Engineer: The target is an HNHc domain-containing protein: MQRPKHSYVRSPTLLRNAREIPCQHCGADDGTVVAAHANWGGGRGRSIKADDNLIASLCFLCHAELDQGKNMSKIDRQAMWVAAHLKTCSKLILLGLWPDKVPISALMATGLISD

The starting design is a 77-residue minibinder: DFKEFLKLLDKLLDKATTSKSYAKVISLAAALAVYIFGKAGGKENATLKEVEKLVEKYMKEHPEVLEEMEKILEELQ

Where do they meet?

Analyst: The binder's first two helices lie against the target helix running from Asp76 to Leu94, while a binder loop follows target Pro103 to Ala106. Every structure and binding outcome here comes from computation, not measurement.

Engineer: What happens with V34R, L48F and V51G?

Analyst: Computed binding goes down sharply, leaving no reliable pose. In the binder's third helix, Leu48 touches target Ile93 and Trp98, and Val51 touches target Ile104. Enlarging one side chain and deleting the other may spoil that hydrophobic fit, though Arg34 could also contribute.

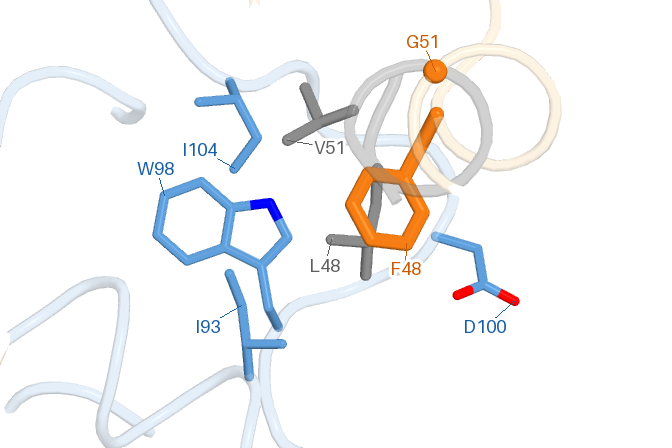
L48F and V51G overlaid on the parent pose, with old side chains gray, new ones orange and target Ile93, Trp98 and Ile104 blue. Each close-up shows one of several predicted models, with close polar atoms joined by dashes; only those that persist from model to model count as bonds in the text.

Engineer: And D14Y, A30I and K43Q?

Analyst: This candidate ranks far lower and cannot be placed confidently. Tyrosine cannot keep binder Asp14's salt bridge to target Lys87, and isoleucine may crowd target Ile113, which binder Ala30 touches.

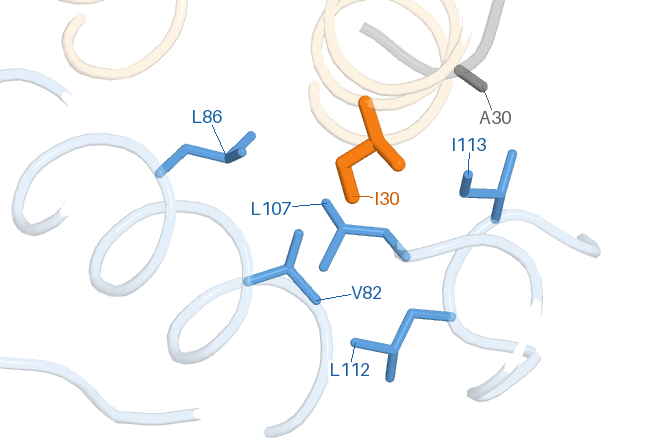
A30I overlaid on the parent pose, near target Leu112 and Ile113.

Engineer: How about L6M, L9Q and L13A in the first helix?

Analyst: The candidate is predicted to bind much more weakly, with no dependable pose. Binder Leu6 covers target Ser90, Ile93 and Leu94, and binder Leu13 covers target Ala83, Leu86 and Lys87. Shrinking Leu13 and making Leu9 polar probably erode this hydrophobic face.

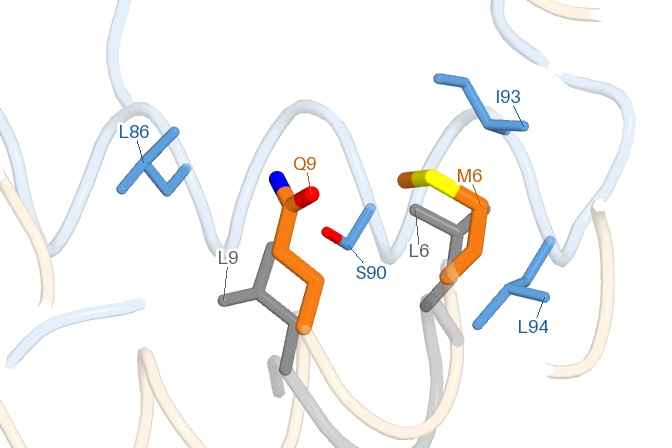
L6M and L9Q beside target Leu86, Ser90, Ile93 and Leu94.

Engineer: What about K3V, L6F and L13Q?

Analyst: They are strongly disfavored by the calculation, and the placement is uncertain. Binder Lys3, which rests against target Leu94, is shortened, and both leucines change. Polar glutamine at 13 is a plausible culprit, but is not isolated.

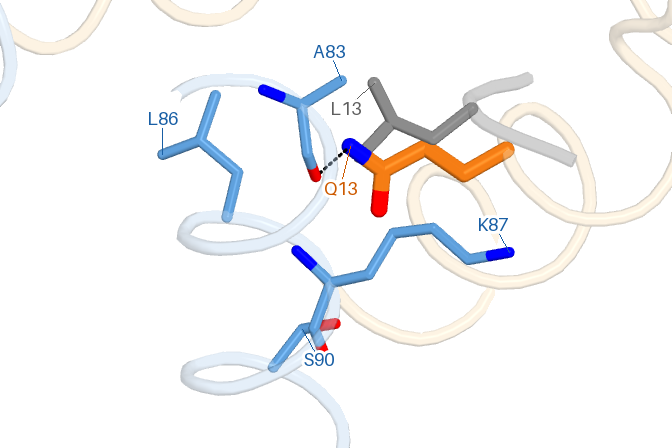
L13Q beside target Ala83, Leu86 and Lys87.

Engineer: And Y22L, in the second helix?

Analyst: It scores above the start and becomes the parent sequence. Leucine keeps tyrosine's contacts with target Ala79 and Ala83 but gives up Met80, while binder Leu48 gains target Ile104. The smaller side chain may let the binder settle better.

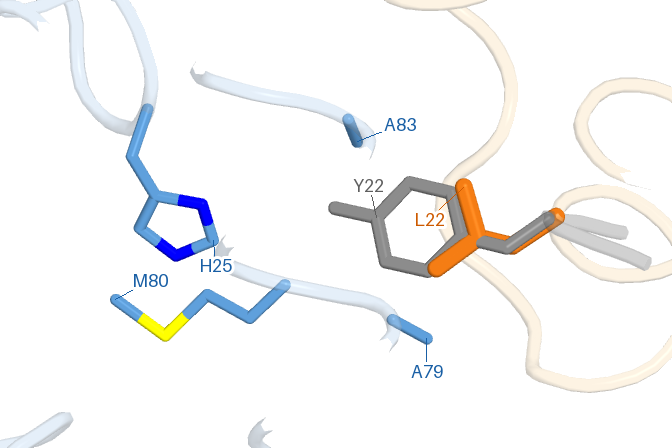
Y22L beside target Ala79, Met80 and Ala83.

Engineer: What do A33F, A46E and V51L do?

Analyst: Computed binding drops steeply, and no trustworthy pose emerges. Binder Ala33 sits against target Ala109, while binder Ala46 shares a backbone hydrogen bond with target Ile104, which Val51 also touches. All three grow, perhaps overcrowding this target loop.

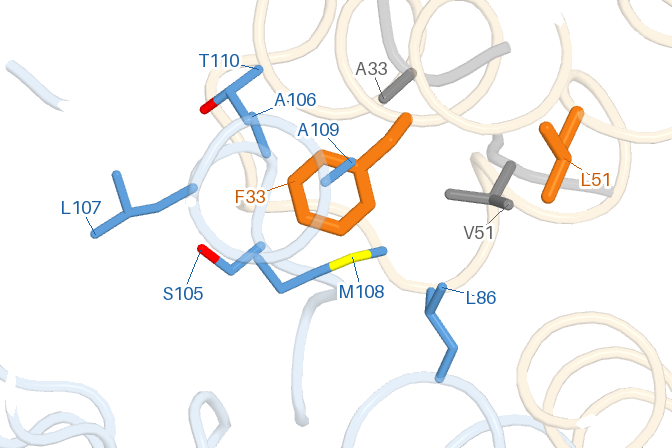
A33F and V51L overlaid on the parent pose, near target Leu86 and Ser105 to Thr110.

Engineer: And K3R alone?

Analyst: It ranks about level, so the parent sequence stays. Arginine keeps the contact with target Leu94 and adds a hydrogen bond to its backbone, without evident benefit.

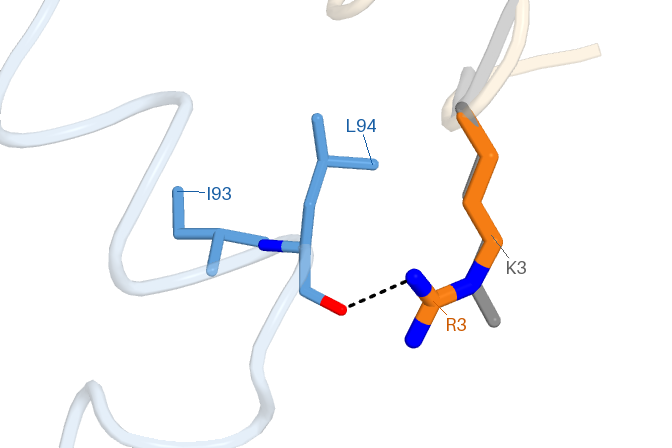
K3R beside target Ile93 and Leu94.

Engineer: How do L6F, L13F and N45D fare?

Analyst: The candidate is predicted to bind more weakly. Binder Phe6 loses target Leu94, Phe13 loses target Ala83, and Asp45 in the loop loses asparagine's hydrogen bond to target Asn53. Binder Ile26 and Leu48 also shed contacts, suggesting a shifted fit.

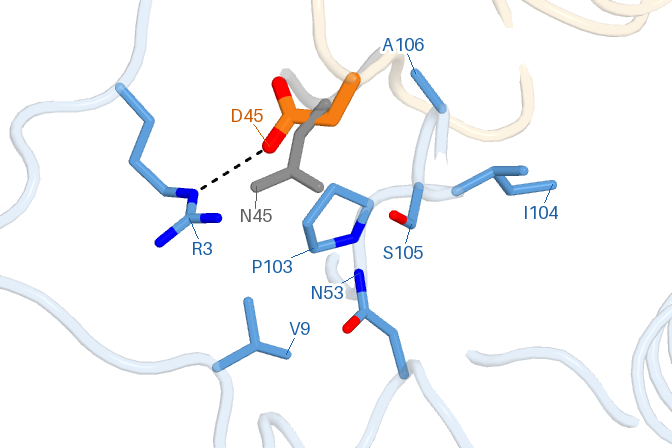
N45D beside target Val9, Asn53 and Pro103.

Engineer: And D10I, L13F and N45Y?

Analyst: Computed binding goes up, and all three enter the parent sequence. Binder Ile10 trades a salt bridge with target Lys91 for nonpolar contact with Ser90 and Lys91. Phe13 keeps leucine's partners this time. Tyr45 spreads across target Val9, Asn53, Pro103 and Ser105 and hydrogen-bonds to Asp51. That broader reach may explain the gain, though no mutation is isolated.

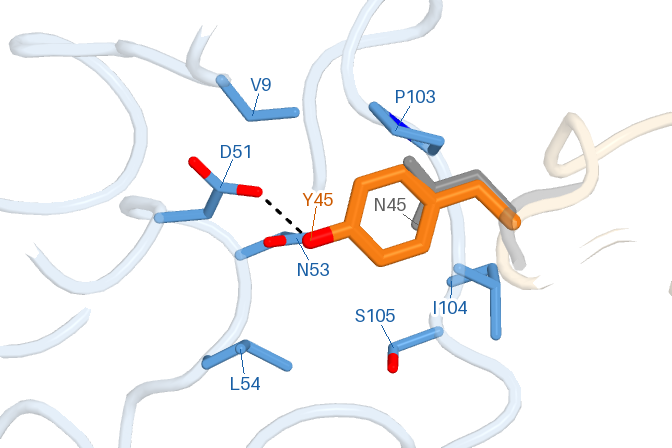
N45Y among target Val9, Asp51, Asn53, Pro103 and Ser105.

Engineer: What comes of K7L, F13K and E44R?

Analyst: They score far below the parent sequence, without a credible pose. Binder Lys7 touches target Leu94, and Glu44 bonds to target Ala106 through backbone atoms, which arginine retains. Lys13 is the likelier problem, bringing positive charge to a hydrophobic patch beside target Lys87.

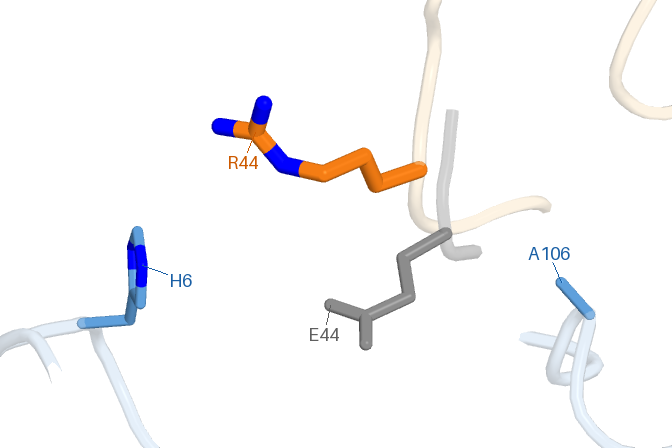
E44R overlaid on the parent pose, near target His6 and Ala106.

Engineer: And F13W, K43E and A46P?

Analyst: This candidate ranks much lower, its pose unresolved. Proline has no backbone NH, so it could break binder position 46's pairing with target Ile104. Tryptophan may also be too bulky for the space Phe13 fills.

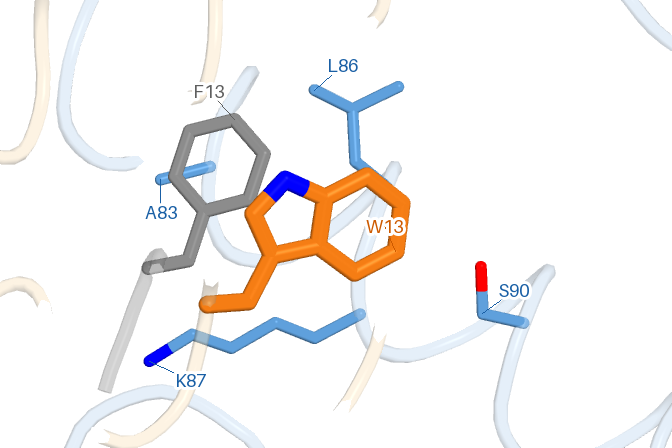
F13W beside target Ala83, Leu86 and Lys87.

Engineer: How about K3R, A30R and A33L?

Analyst: The candidate is predicted to bind more tightly and becomes the parent sequence. Binder Arg3 again bonds to target Leu94's backbone, though that alone made no difference earlier. Arg30 and Leu33 leave target Ala109, the former grazing Ser114, the latter Ser105 and Leu107. Binder Tyr45 gains a hydrogen bond to target Asn53, while Ile26 and Leu48 lose contacts with target Leu112 and Ile104, respectively. These mixed changes do not clearly explain the gain.

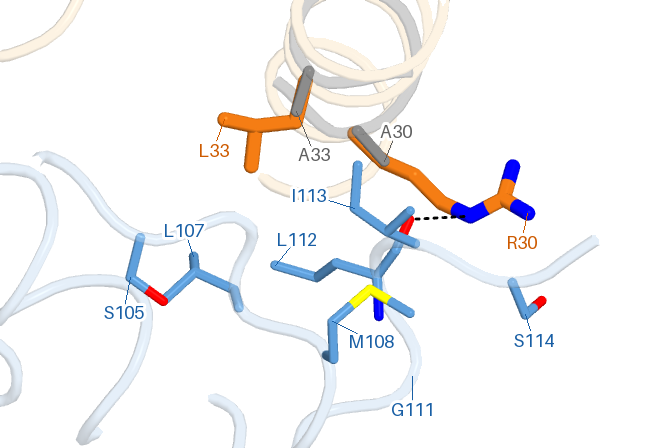
A30R and A33L beside target Ser105, Leu107 and Ser114.

Engineer: What about K15A, V34M and Y35F?

Analyst: They are disfavored by the calculation. None of these positions touches the target consistently, before or after. Binder Tyr45 loses its hydrogen bond to target Asn53, so the effect may be indirect.

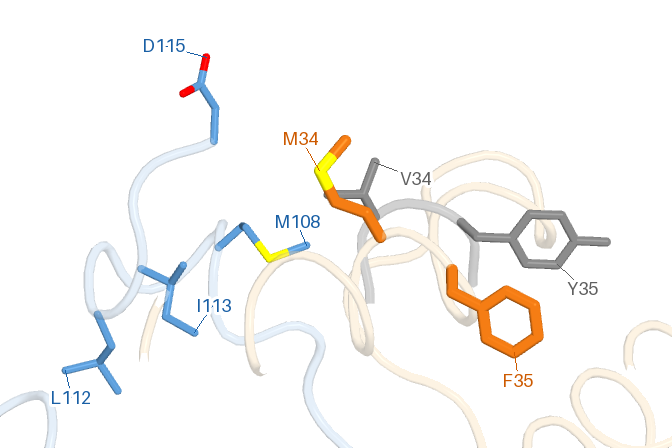
V34M and Y35F near target Met108, Leu112 and Ile113.

Engineer: And S19T, V34M and L54Y?

Analyst: Computed binding is essentially unchanged, and they are not kept. Binder Thr19 only brushes target Asp76, as serine does, and positions 34 and 54 still lack stable target contacts. V34M therefore seems unlikely to explain the previous decline alone.

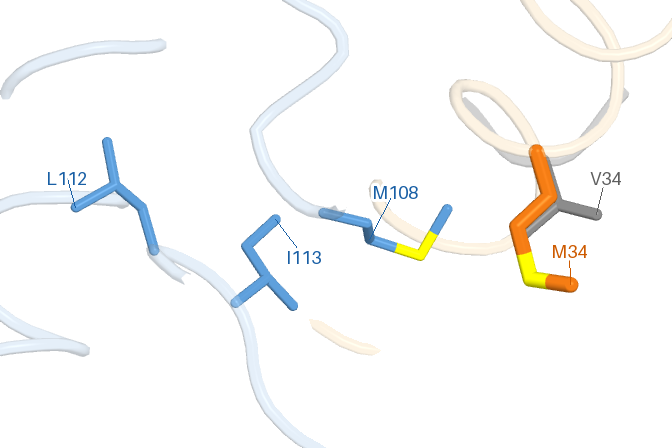
V34M near target Met108, Leu112 and Ile113.

Engineer: What does I10V do?

Analyst: It scores about the same, leaving isoleucine in place. The shorter valine keeps target Lys91 but loses Ser90, a contact that appears dispensable.

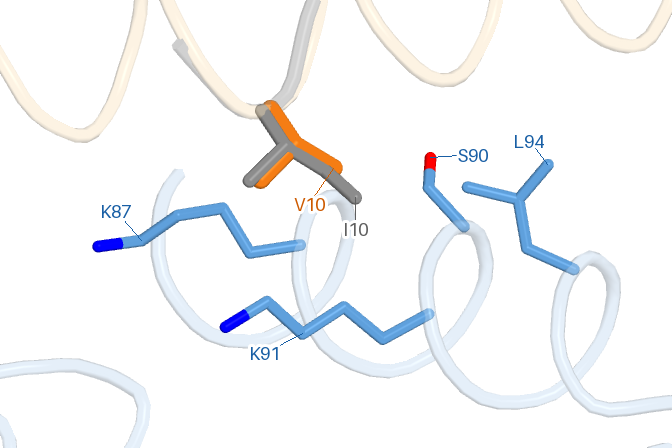
I10V beside target Ser90 and Lys91.

Engineer: And I10L?

Analyst: It ranks alongside the parent sequence and is not adopted. Leucine reaches target Lys87 as well as Ser90 and Lys91, so this position seems to accept several aliphatic shapes.

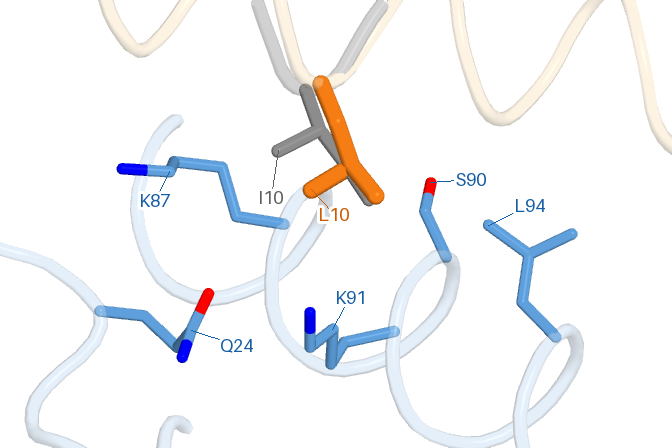
I10L beside target Lys87, Ser90 and Lys91.

Engineer: Which design comes out best?

Analyst: The one carrying K3R, D10I, L13F, Y22L, A30R, A33L and N45Y. It ranks far above the start, with a confidently predicted interface: DFREFLKLLIKLFDKATTSKSLAKVISLARALLVYIFGKAGGKEYATLKEVEKLVEKYMKEHPEVLEEMEKILEELQ

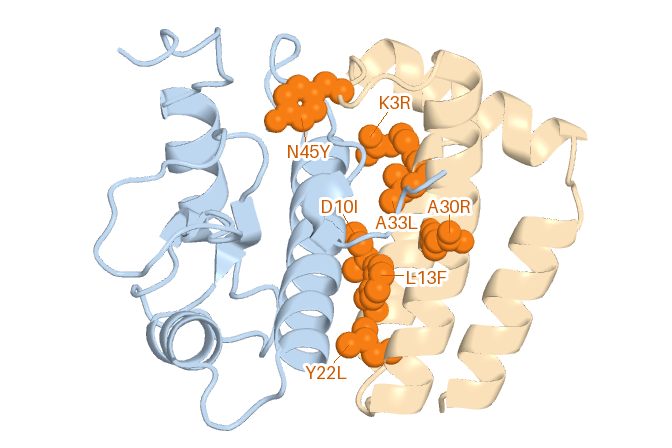
The final complex, with the target pale blue, the binder pale orange and side chains that differ from the start as orange spheres.

Engineer: So what does this target want from a binder?

Analyst: The predictions favor a hydrophobic face along the target helix: binder Phe2 and Leu6 around target Ile93, isoleucine, leucine or valine at 10, leucine or phenylalanine at 13, and leucine over tyrosine at 22. Binder Asp14 supplies a salt bridge to target Lys87.

At the target loop, the favored design has backbone hydrogen bonds from binder positions 44 and 46 to target Ala106 and Ile104. Binder Tyr45 offers both a ring and a hydroxyl near target Asp51 and Asn53, and Phe37, Leu48 and Val51 add hydrophobic contact.

The calculations argue against small, polar, charged or very bulky residues at 13, replacing Ala46, and resizing Leu6, Leu48 or Val51. Those warnings all come from combined mutations, so blame at any one position remains an inference.